Side-chain swaps in a nanobody designed against HPr

Our target was the bacterial phosphocarrier protein HPr: MHQRTVAVGSRSGLHARPASLFVKAATQQPVKVTIGRDGESAVDARSLLSVLALGALHGESVVLTAEGDGAEAAVEELATLLLRDLDATP

We began with this nanobody, numbered sequentially along its chain: EVQLLESGGGEVQPGGSLRLSCAASGFTLSDYVMHWYRQAPGKQREWVSTITRKGRPAYAESVKGRFTISRDNAKNTLYLQMSSLRAEDTAVYYCARLDDYDGGEMVWGQGTLVTVKP

Here is the predicted structure of the unmutated complex.
């Protein structure tokens, strides 16, 4: 099991575009990753509906969890993505 | 511009070895989680190996003990040392990293073909 706690960097939080990008990245990982608030039920990072329902706000801490081969890299890669402000104009 | 260029593929006999290289340009390789994937004819692309930014490797069960991922940060190059090759390892091998701009997509190289002849 590998876990990492990160603050959501996107100014709008995990909504619309930032959530979509995060879910796409989670789908690319070799293992299932879950995301949730500390002390709460985690949801499947590959489910856009579940990630949107989580509704994490800018600056709010969330916990990423994964198990299996490649879990450390998956959590690290998704955590790095969450730390970025994905609302910044490309 | 970000580019990944795989090389080192070729034909080998069962039990043989190859080392694949992935030359990275436009970014510092050690700042990213780097992956190897492969795609056999008629199959979906499958994960092979990953190396974290700190250099910690992970492998798919099918290649554990036979393949070694590594990198040379001075050359900005990712490697996959393959040994004890089998016919089932025949595939086009790709290196990849997550795209900073479109985080839902991987940046892929062109691929290098590995053929293990029976």
């Amino acid at each position: 099991m590998h876990q990492r706690t990160v603050a959501v960097g996107s100014r709008s939080g995990l909504h619309a575009r930032p959530a979509s990008l995060f879910v796409k990245a989670a789908t690319q990982q070799p293992v299932k990753v879950t995301i949730g608030r500390d002390g709460e039920s985690a949801v499947d990072a590959r489910s856009l509906l579940s990630v949107l329902a989580l509704g994490a706000l800018h600056g709010e801490s969330v916990v990423l969890t994964a198990e299996g081969d490649g879990a450390e890299a998956a959590v690290e890669e998704l955590a790095t993505l969450l730390l970025r402000d994905l609302d910044a104009t490309p | 511009e970000v580019q990944l260029l795989e090389s080192g593929g070729g034909e080998v006999q069962p039990g043989g070895s190859l080392r694949l290289s992935c030359a990275a340009s436009g970014f510092t390789l050690s700042d990213y989680v780097m992956h190897w994937y492969r795609q056999a004819p008629g199959k979906q692309r499958e994960w092979v190996s990953t190396i974290t930014r700190k250099g910690r490797p992970a492998y798919a069960e099918s290649v554990k003990g036979r393949f070694t991922i590594s990198r040379d940060n001075a050359k900005n190059t990712l490697y996959l040392q393959m040994s004890s090759l089998r016919a089932e390892d025949t595939a086009v091998y790709y290196c990849a990293r997550l795209d900073d701009y479109d985080g839902g997509e991987m940046v892929w190289g062109q691929g290098t073909l590995v053929t293990v002849k029976p």

Every structure and binding outcome here was predicted by computer, and none was measured.

The first variant was L98Q. The binder's Leu98, in CDR3, lay against Ala25 and Glu77 on the target's helices. Predicted binding was greatly reduced, and the starting design remained our template, the best design so far. The variant could not be placed reliably on HPr, but a polar amide was probably a poor substitute for leucine's hydrocarbon surface.

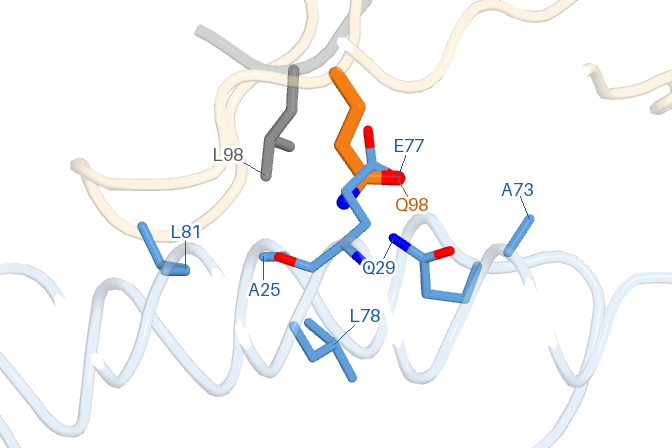
L98Q is overlaid on the template's pose near target Ala25 and Glu77, with the old side chain gray, the new one orange and target residues blue. In every panel, a dashed line is a polar contact in that particular model; a bond that most other predictions lack is treated as absent in the text.

L98S put a serine in place of that same leucine beside target Ala25 and Glu77. It was predicted to be very damaging. Again no dependable complex emerged, and serine was plausibly both too short and too polar for the site.

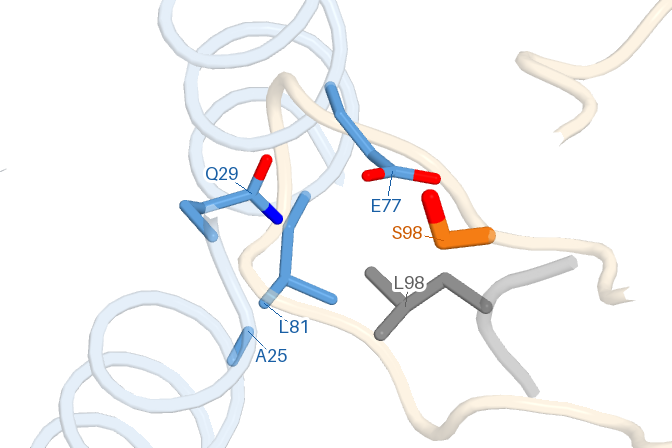
L98S is overlaid on the template's pose beside target Ala25, Gln29, Glu77 and Leu81.

Further along CDR3, Y101W replaced a tyrosine that rested on target Pro90. Predicted binding was essentially unchanged, so the tyrosine stayed. Trp101 touched target Thr89 as well as Pro90 and made a backbone hydrogen bond to Arg17, so added contacts did not guarantee a gain.

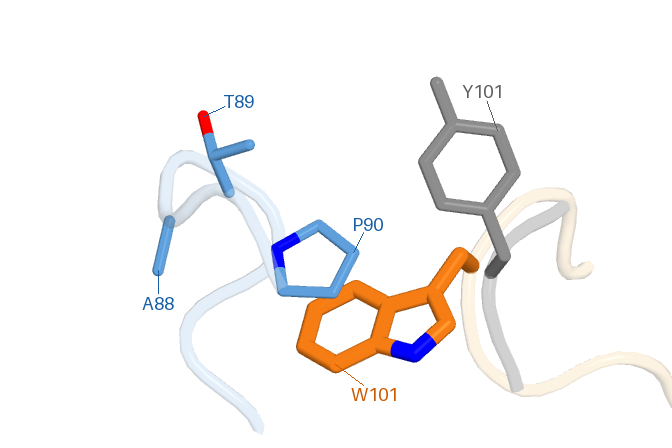
Y101W appears with target Ala88, Thr89 and Pro90.

Next came T52F+D102R. Thr52, in CDR2, sat against target Glu72 and Ala73, while Asp102, in CDR3, only grazed target Leu21. Predicted binding was improved, and this became the template. Phe52 extended the contact to target Glu76, whereas Arg102 found no lasting partner. The backbones of binder Gly104 and target Ala25 formed a hydrogen bond, and binder Glu61 gained a backbone bond to target Asp69, although binder Val33 and Tyr37 lost contacts. The ring may have covered the helix better, but this pair alone could not assign the credit.

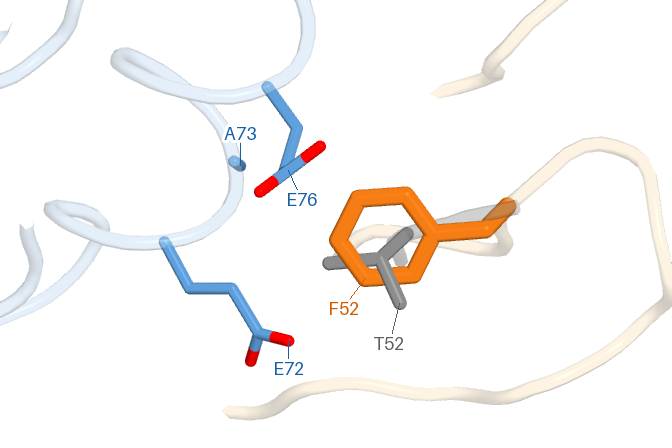
T52F is shown against target Glu72, Ala73 and Glu76.

F52L then exchanged that ring, lying across target Glu72, Ala73 and Glu76, for leucine. By the score, the variant was far inferior. Leu52 touched the same residues, although the bond from binder Gly104 to target Ala25 disappeared. The local contacts did not explain so large a drop; perhaps a flat ring fitted where a branched chain could not.

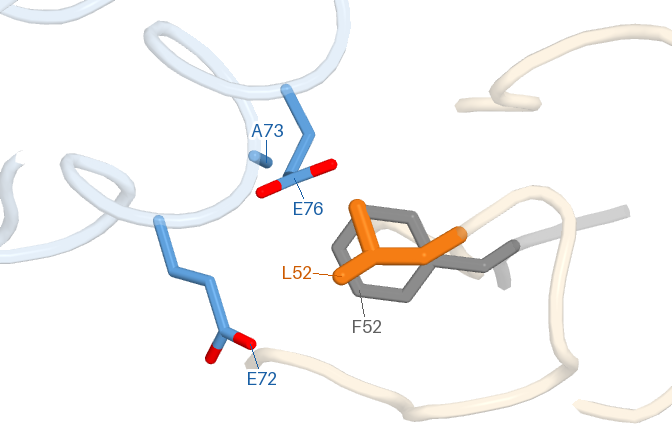
F52L is shown beside target Glu72, Ala73 and Glu76.

With L98D we returned to the binder leucine that touched target Ala25 and Glu77. The swap was predicted to be severely harmful, and the variant's placement was uncertain. Aspartate might have been repelled by Glu77, but neutral glutamine and serine had also fared badly, so lost hydrophobic packing was the simpler explanation.

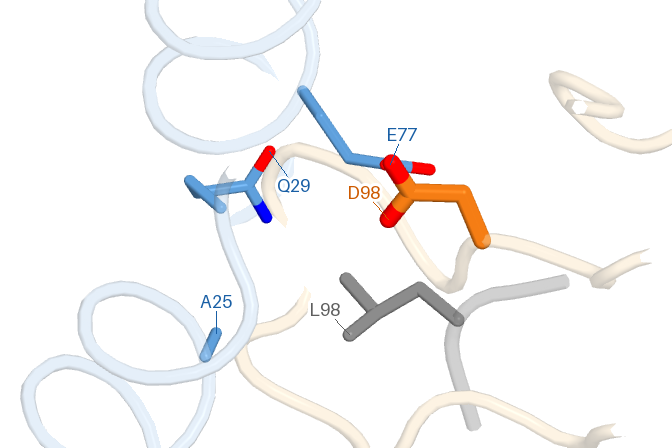
L98D is overlaid on the template's pose near target Ala25, Gln29 and Glu77.

F52V put valine where the binder's ring spanned target Glu72, Ala73 and Glu76. Predicted binding was reduced. Val52 fell short of Glu76, the backbone bonds of binder Glu61 and Gly104 vanished, and several contacts of the starting design returned. Since Arg102 was still present, the phenylalanine itself appeared to matter. Valine cost less than the larger leucine had, which pointed to shape more than size.

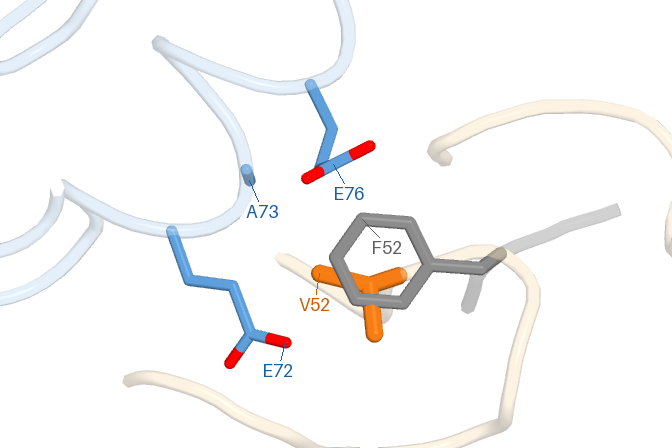
F52V appears with target Glu72, Ala73 and Glu76.

R56W+Y101R changed two loops at once. Arg56, in CDR2, had a salt bridge to target Glu72, and Tyr101 now leaned on target Thr89. The pair was predicted to be harmful. Trp56 only brushed Glu72, Arg101 scarcely reached target Arg17 and Pro90, and binder Gly104 lost its backbone bond. Either the missing charge pair or the missing ring could have been responsible.

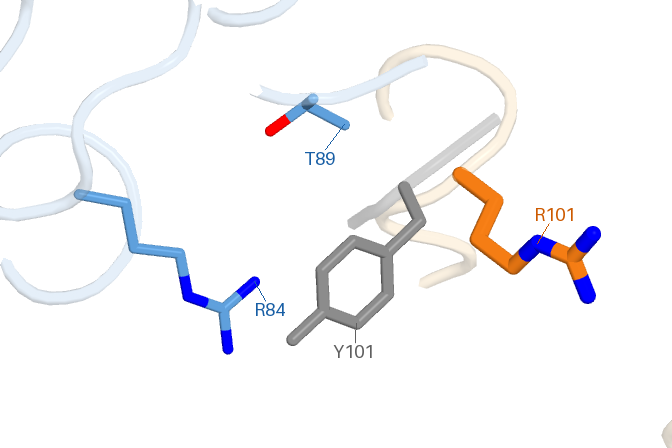
Y101R is shown with target Arg84 and Thr89.

In E105S+M106T, both CDR3 residues were near target Gln28. Glu105 made only glancing contact, while Met106 lay against it and hydrogen bonded to it through the backbone. Predicted binding was sharply reduced, and there was no trustworthy structure to inspect. A short, beta-branched threonine may have disturbed the fit at Gln28, though the loss of the glutamate could also have counted.

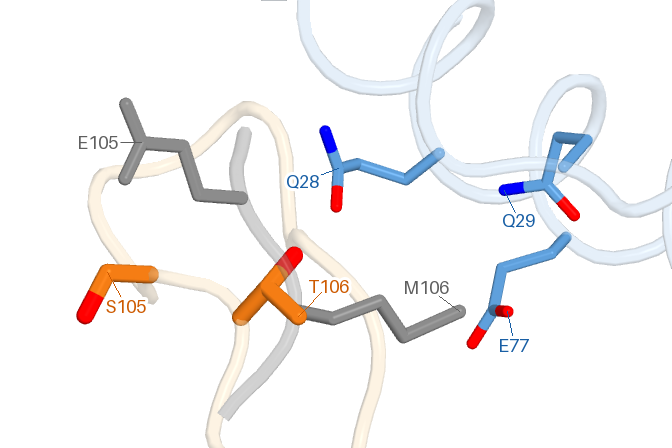
E105S+M106T is overlaid on the template's pose near target Gln28, Gln29 and Glu77.

R56K+G103K altered the arginine paired with target Glu72 and a CDR3 glycine that skimmed target Leu21 and Lys24. These swaps were predicted to be tolerated, but brought no gain and were not kept. Lys56 preserved the salt bridge and Lys103 stayed at the margin, suggesting that either positive side chain could serve opposite Glu72.

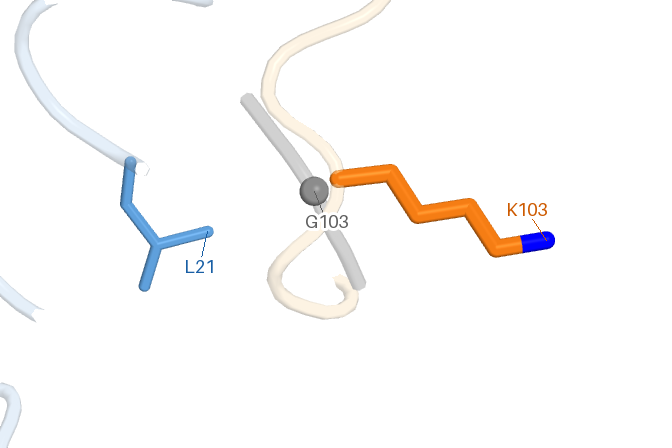
G103K appears beside target Leu21.

D100T+G103F replaced that same peripheral glycine together with Asp100, which formed a salt bridge from CDR3 to target Arg84. Predicted binding was about the same, and the template stood. Thr100 hydrogen bonded to Arg84 and touched target Leu81, which may have compensated for the lost charge pair. Even the large Phe103 hardly engaged target Leu21 and Lys24.

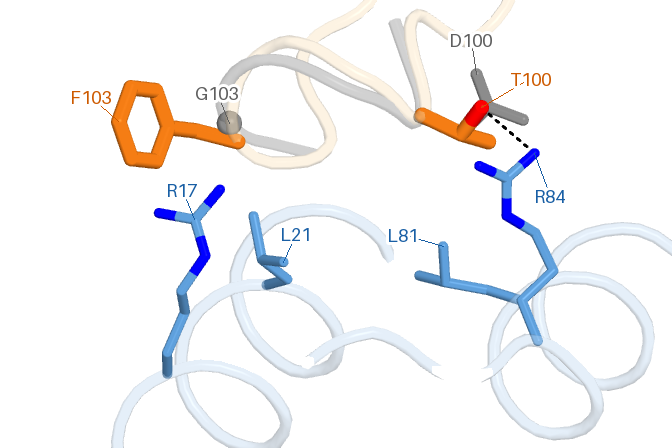
D100T+G103F is shown with target Arg17, Leu21, Leu81 and Arg84.

Then came Y101F+M106F, at the binder residues resting on target Thr89 and Gln28, respectively. The combination was predicted to be harmless, without displacing the template. Each phenylalanine kept its predecessor's partner, though position 106 lost its backbone hydrogen bond. Apparently neither the tyrosine hydroxyl nor the methionine itself was essential.

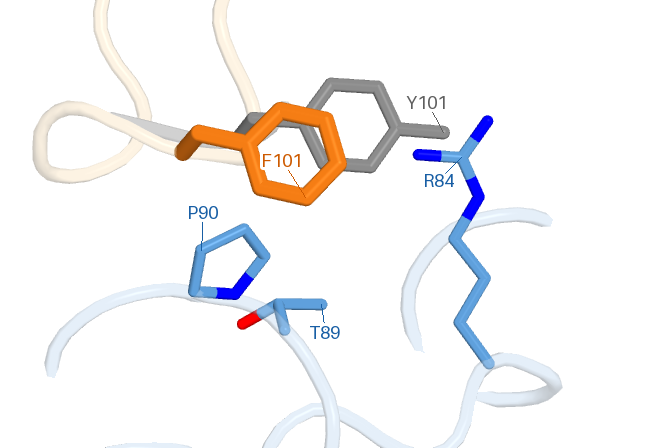
Y101F appears with target Arg84, Thr89 and Pro90.

F52I+M106V put beta-branched residues in place of the ring on target Glu72, Ala73 and Glu76 and the methionine on target Gln28. This variant proved greatly inferior by the score, and its position on HPr was unresolved. Losing the ring had been costly before, and Val106 resembled the earlier Thr106 in shape, so both swaps were suspects.

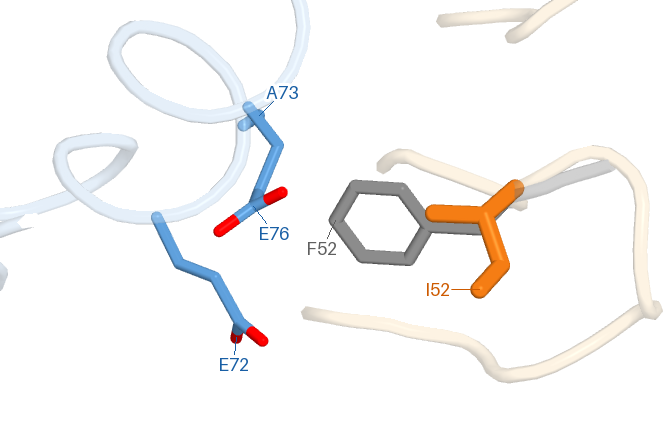
F52I is overlaid on the template's pose beside target Glu72, Ala73 and Glu76.

Y101H+G103L changed the tyrosine on target Thr89 and the glycine at the edge of target Leu21 and Lys24. Here predicted binding was reduced. Leu103 reached target Leu21 and Arg84, but His101 held no consistent contact, and binder Leu98 and Gly104 both lost their hold on target Ala25. The loop may have shifted, trading central contacts for peripheral ones.

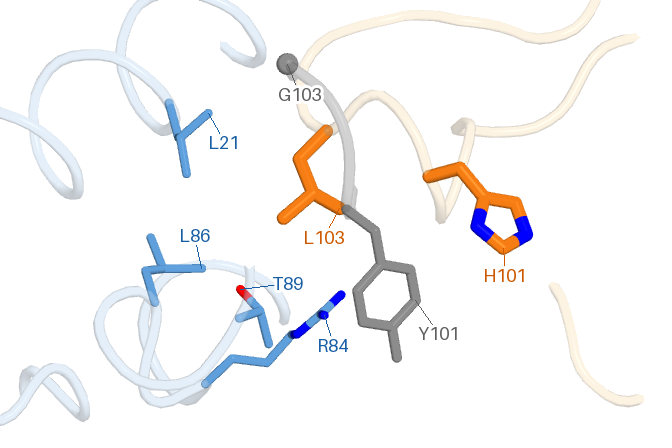
Y101H+G103L is shown with target Leu21, Arg84, Leu86 and Thr89.

Back in CDR2, T50I replaced a threonine that sat against target Ala73. It was predicted to be highly damaging. Without a reliable complex, we could only infer that the spot was too tight for isoleucine or that the hydroxyl had a structural role.

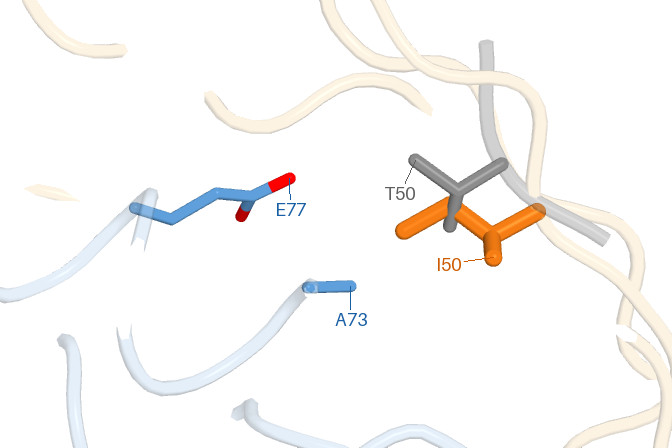
T50I is overlaid on the template's pose near target Ala73 and Glu77.

In CDR1, V33F replaced a valine that by now only just reached target Glu77. Predicted binding was greatly improved, and the variant became the template. Phe33 lay across target Glu76, Glu77 and Thr80. Binder Leu98 also gained contact with target Gln28, and binder Tyr101 hydrogen bonded to target Arg84. The ring probably filled a gap over the helix, where the glutamates, despite their charged tips, offered methylene groups to rest on.

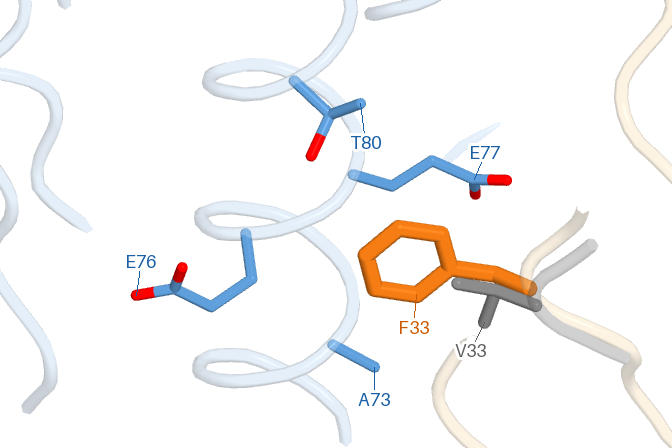
V33F is shown against target Ala73, Glu76, Glu77 and Thr80.

F33Y added a hydroxyl to that ring over target Glu76, Glu77 and Thr80. This left predicted binding practically unchanged, and Phe33 was retained. Tyr33 kept the packing and added hydrogen bonds to Thr80 and the backbone of Glu76. Those bonds may merely have repaid the cost of taking the hydroxyl out of water.

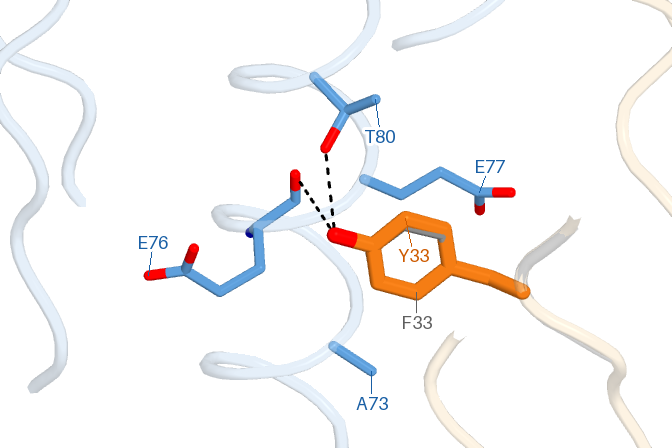
F33Y appears with target Ala73, Glu76, Glu77 and Thr80.

The best design overall therefore carried V33F+T52F+D102R. It was far superior to the start by the score, and its interface was predicted with confidence.

Its sequence was: EVQLLESGGGEVQPGGSLRLSCAASGFTLSDYFMHWYRQAPGKQREWVSTIFRKGRPAYAESVKGRFTISRDNAKNTLYLQMSSLRAEDTAVYYCARLDDYRGGEMVWGQGTLVTVKP

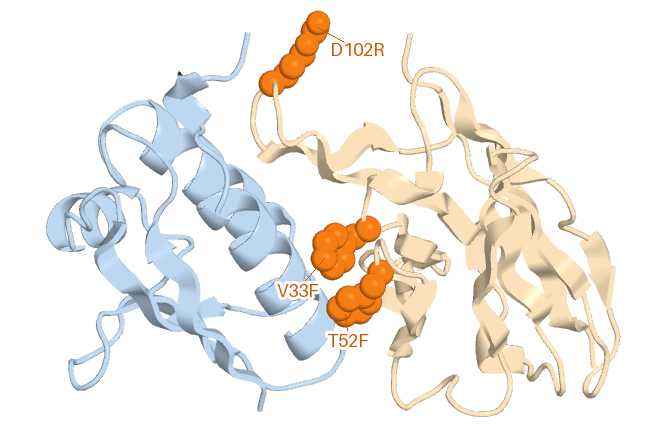
The whole final complex has the target in pale blue, the binder in pale orange and the side chains changed by V33F+T52F+D102R as orange spheres.

So what did HPr want from a binder? Above all, the predictions favored aromatic rings along its acidic helix from Glu72 to Thr80, with phenylalanine or tyrosine at binder position 33 and phenylalanine at 52. They also favored keeping Leu98 against target Ala25, Gln28 and Glu77, and the small Thr50 against target Ala73. Binder His35, bonded to target Glu77, and Trp47, against target Pro30, Asp69 and Gly70, belonged to the modelled interface but were never varied.

Around that core, the evidence came mostly from paired swaps. It favored a positive charge at binder position 56 opposite target Glu72, a polar partner for target Arg84 at 100, tyrosine, phenylalanine or tryptophan at 101, and methionine or phenylalanine at 106. Position 103 accepted lysine or phenylalanine, and the contribution of Arg102 was never isolated.

The predictions argued against polar or charged residues at 98, branched aliphatic residues at 52, isoleucine at 50 and, less certainly, short beta-branched residues at 106. Several inferior variants also lost the backbone bond between binder Gly104 and target Ala25, so that contact looked worth preserving.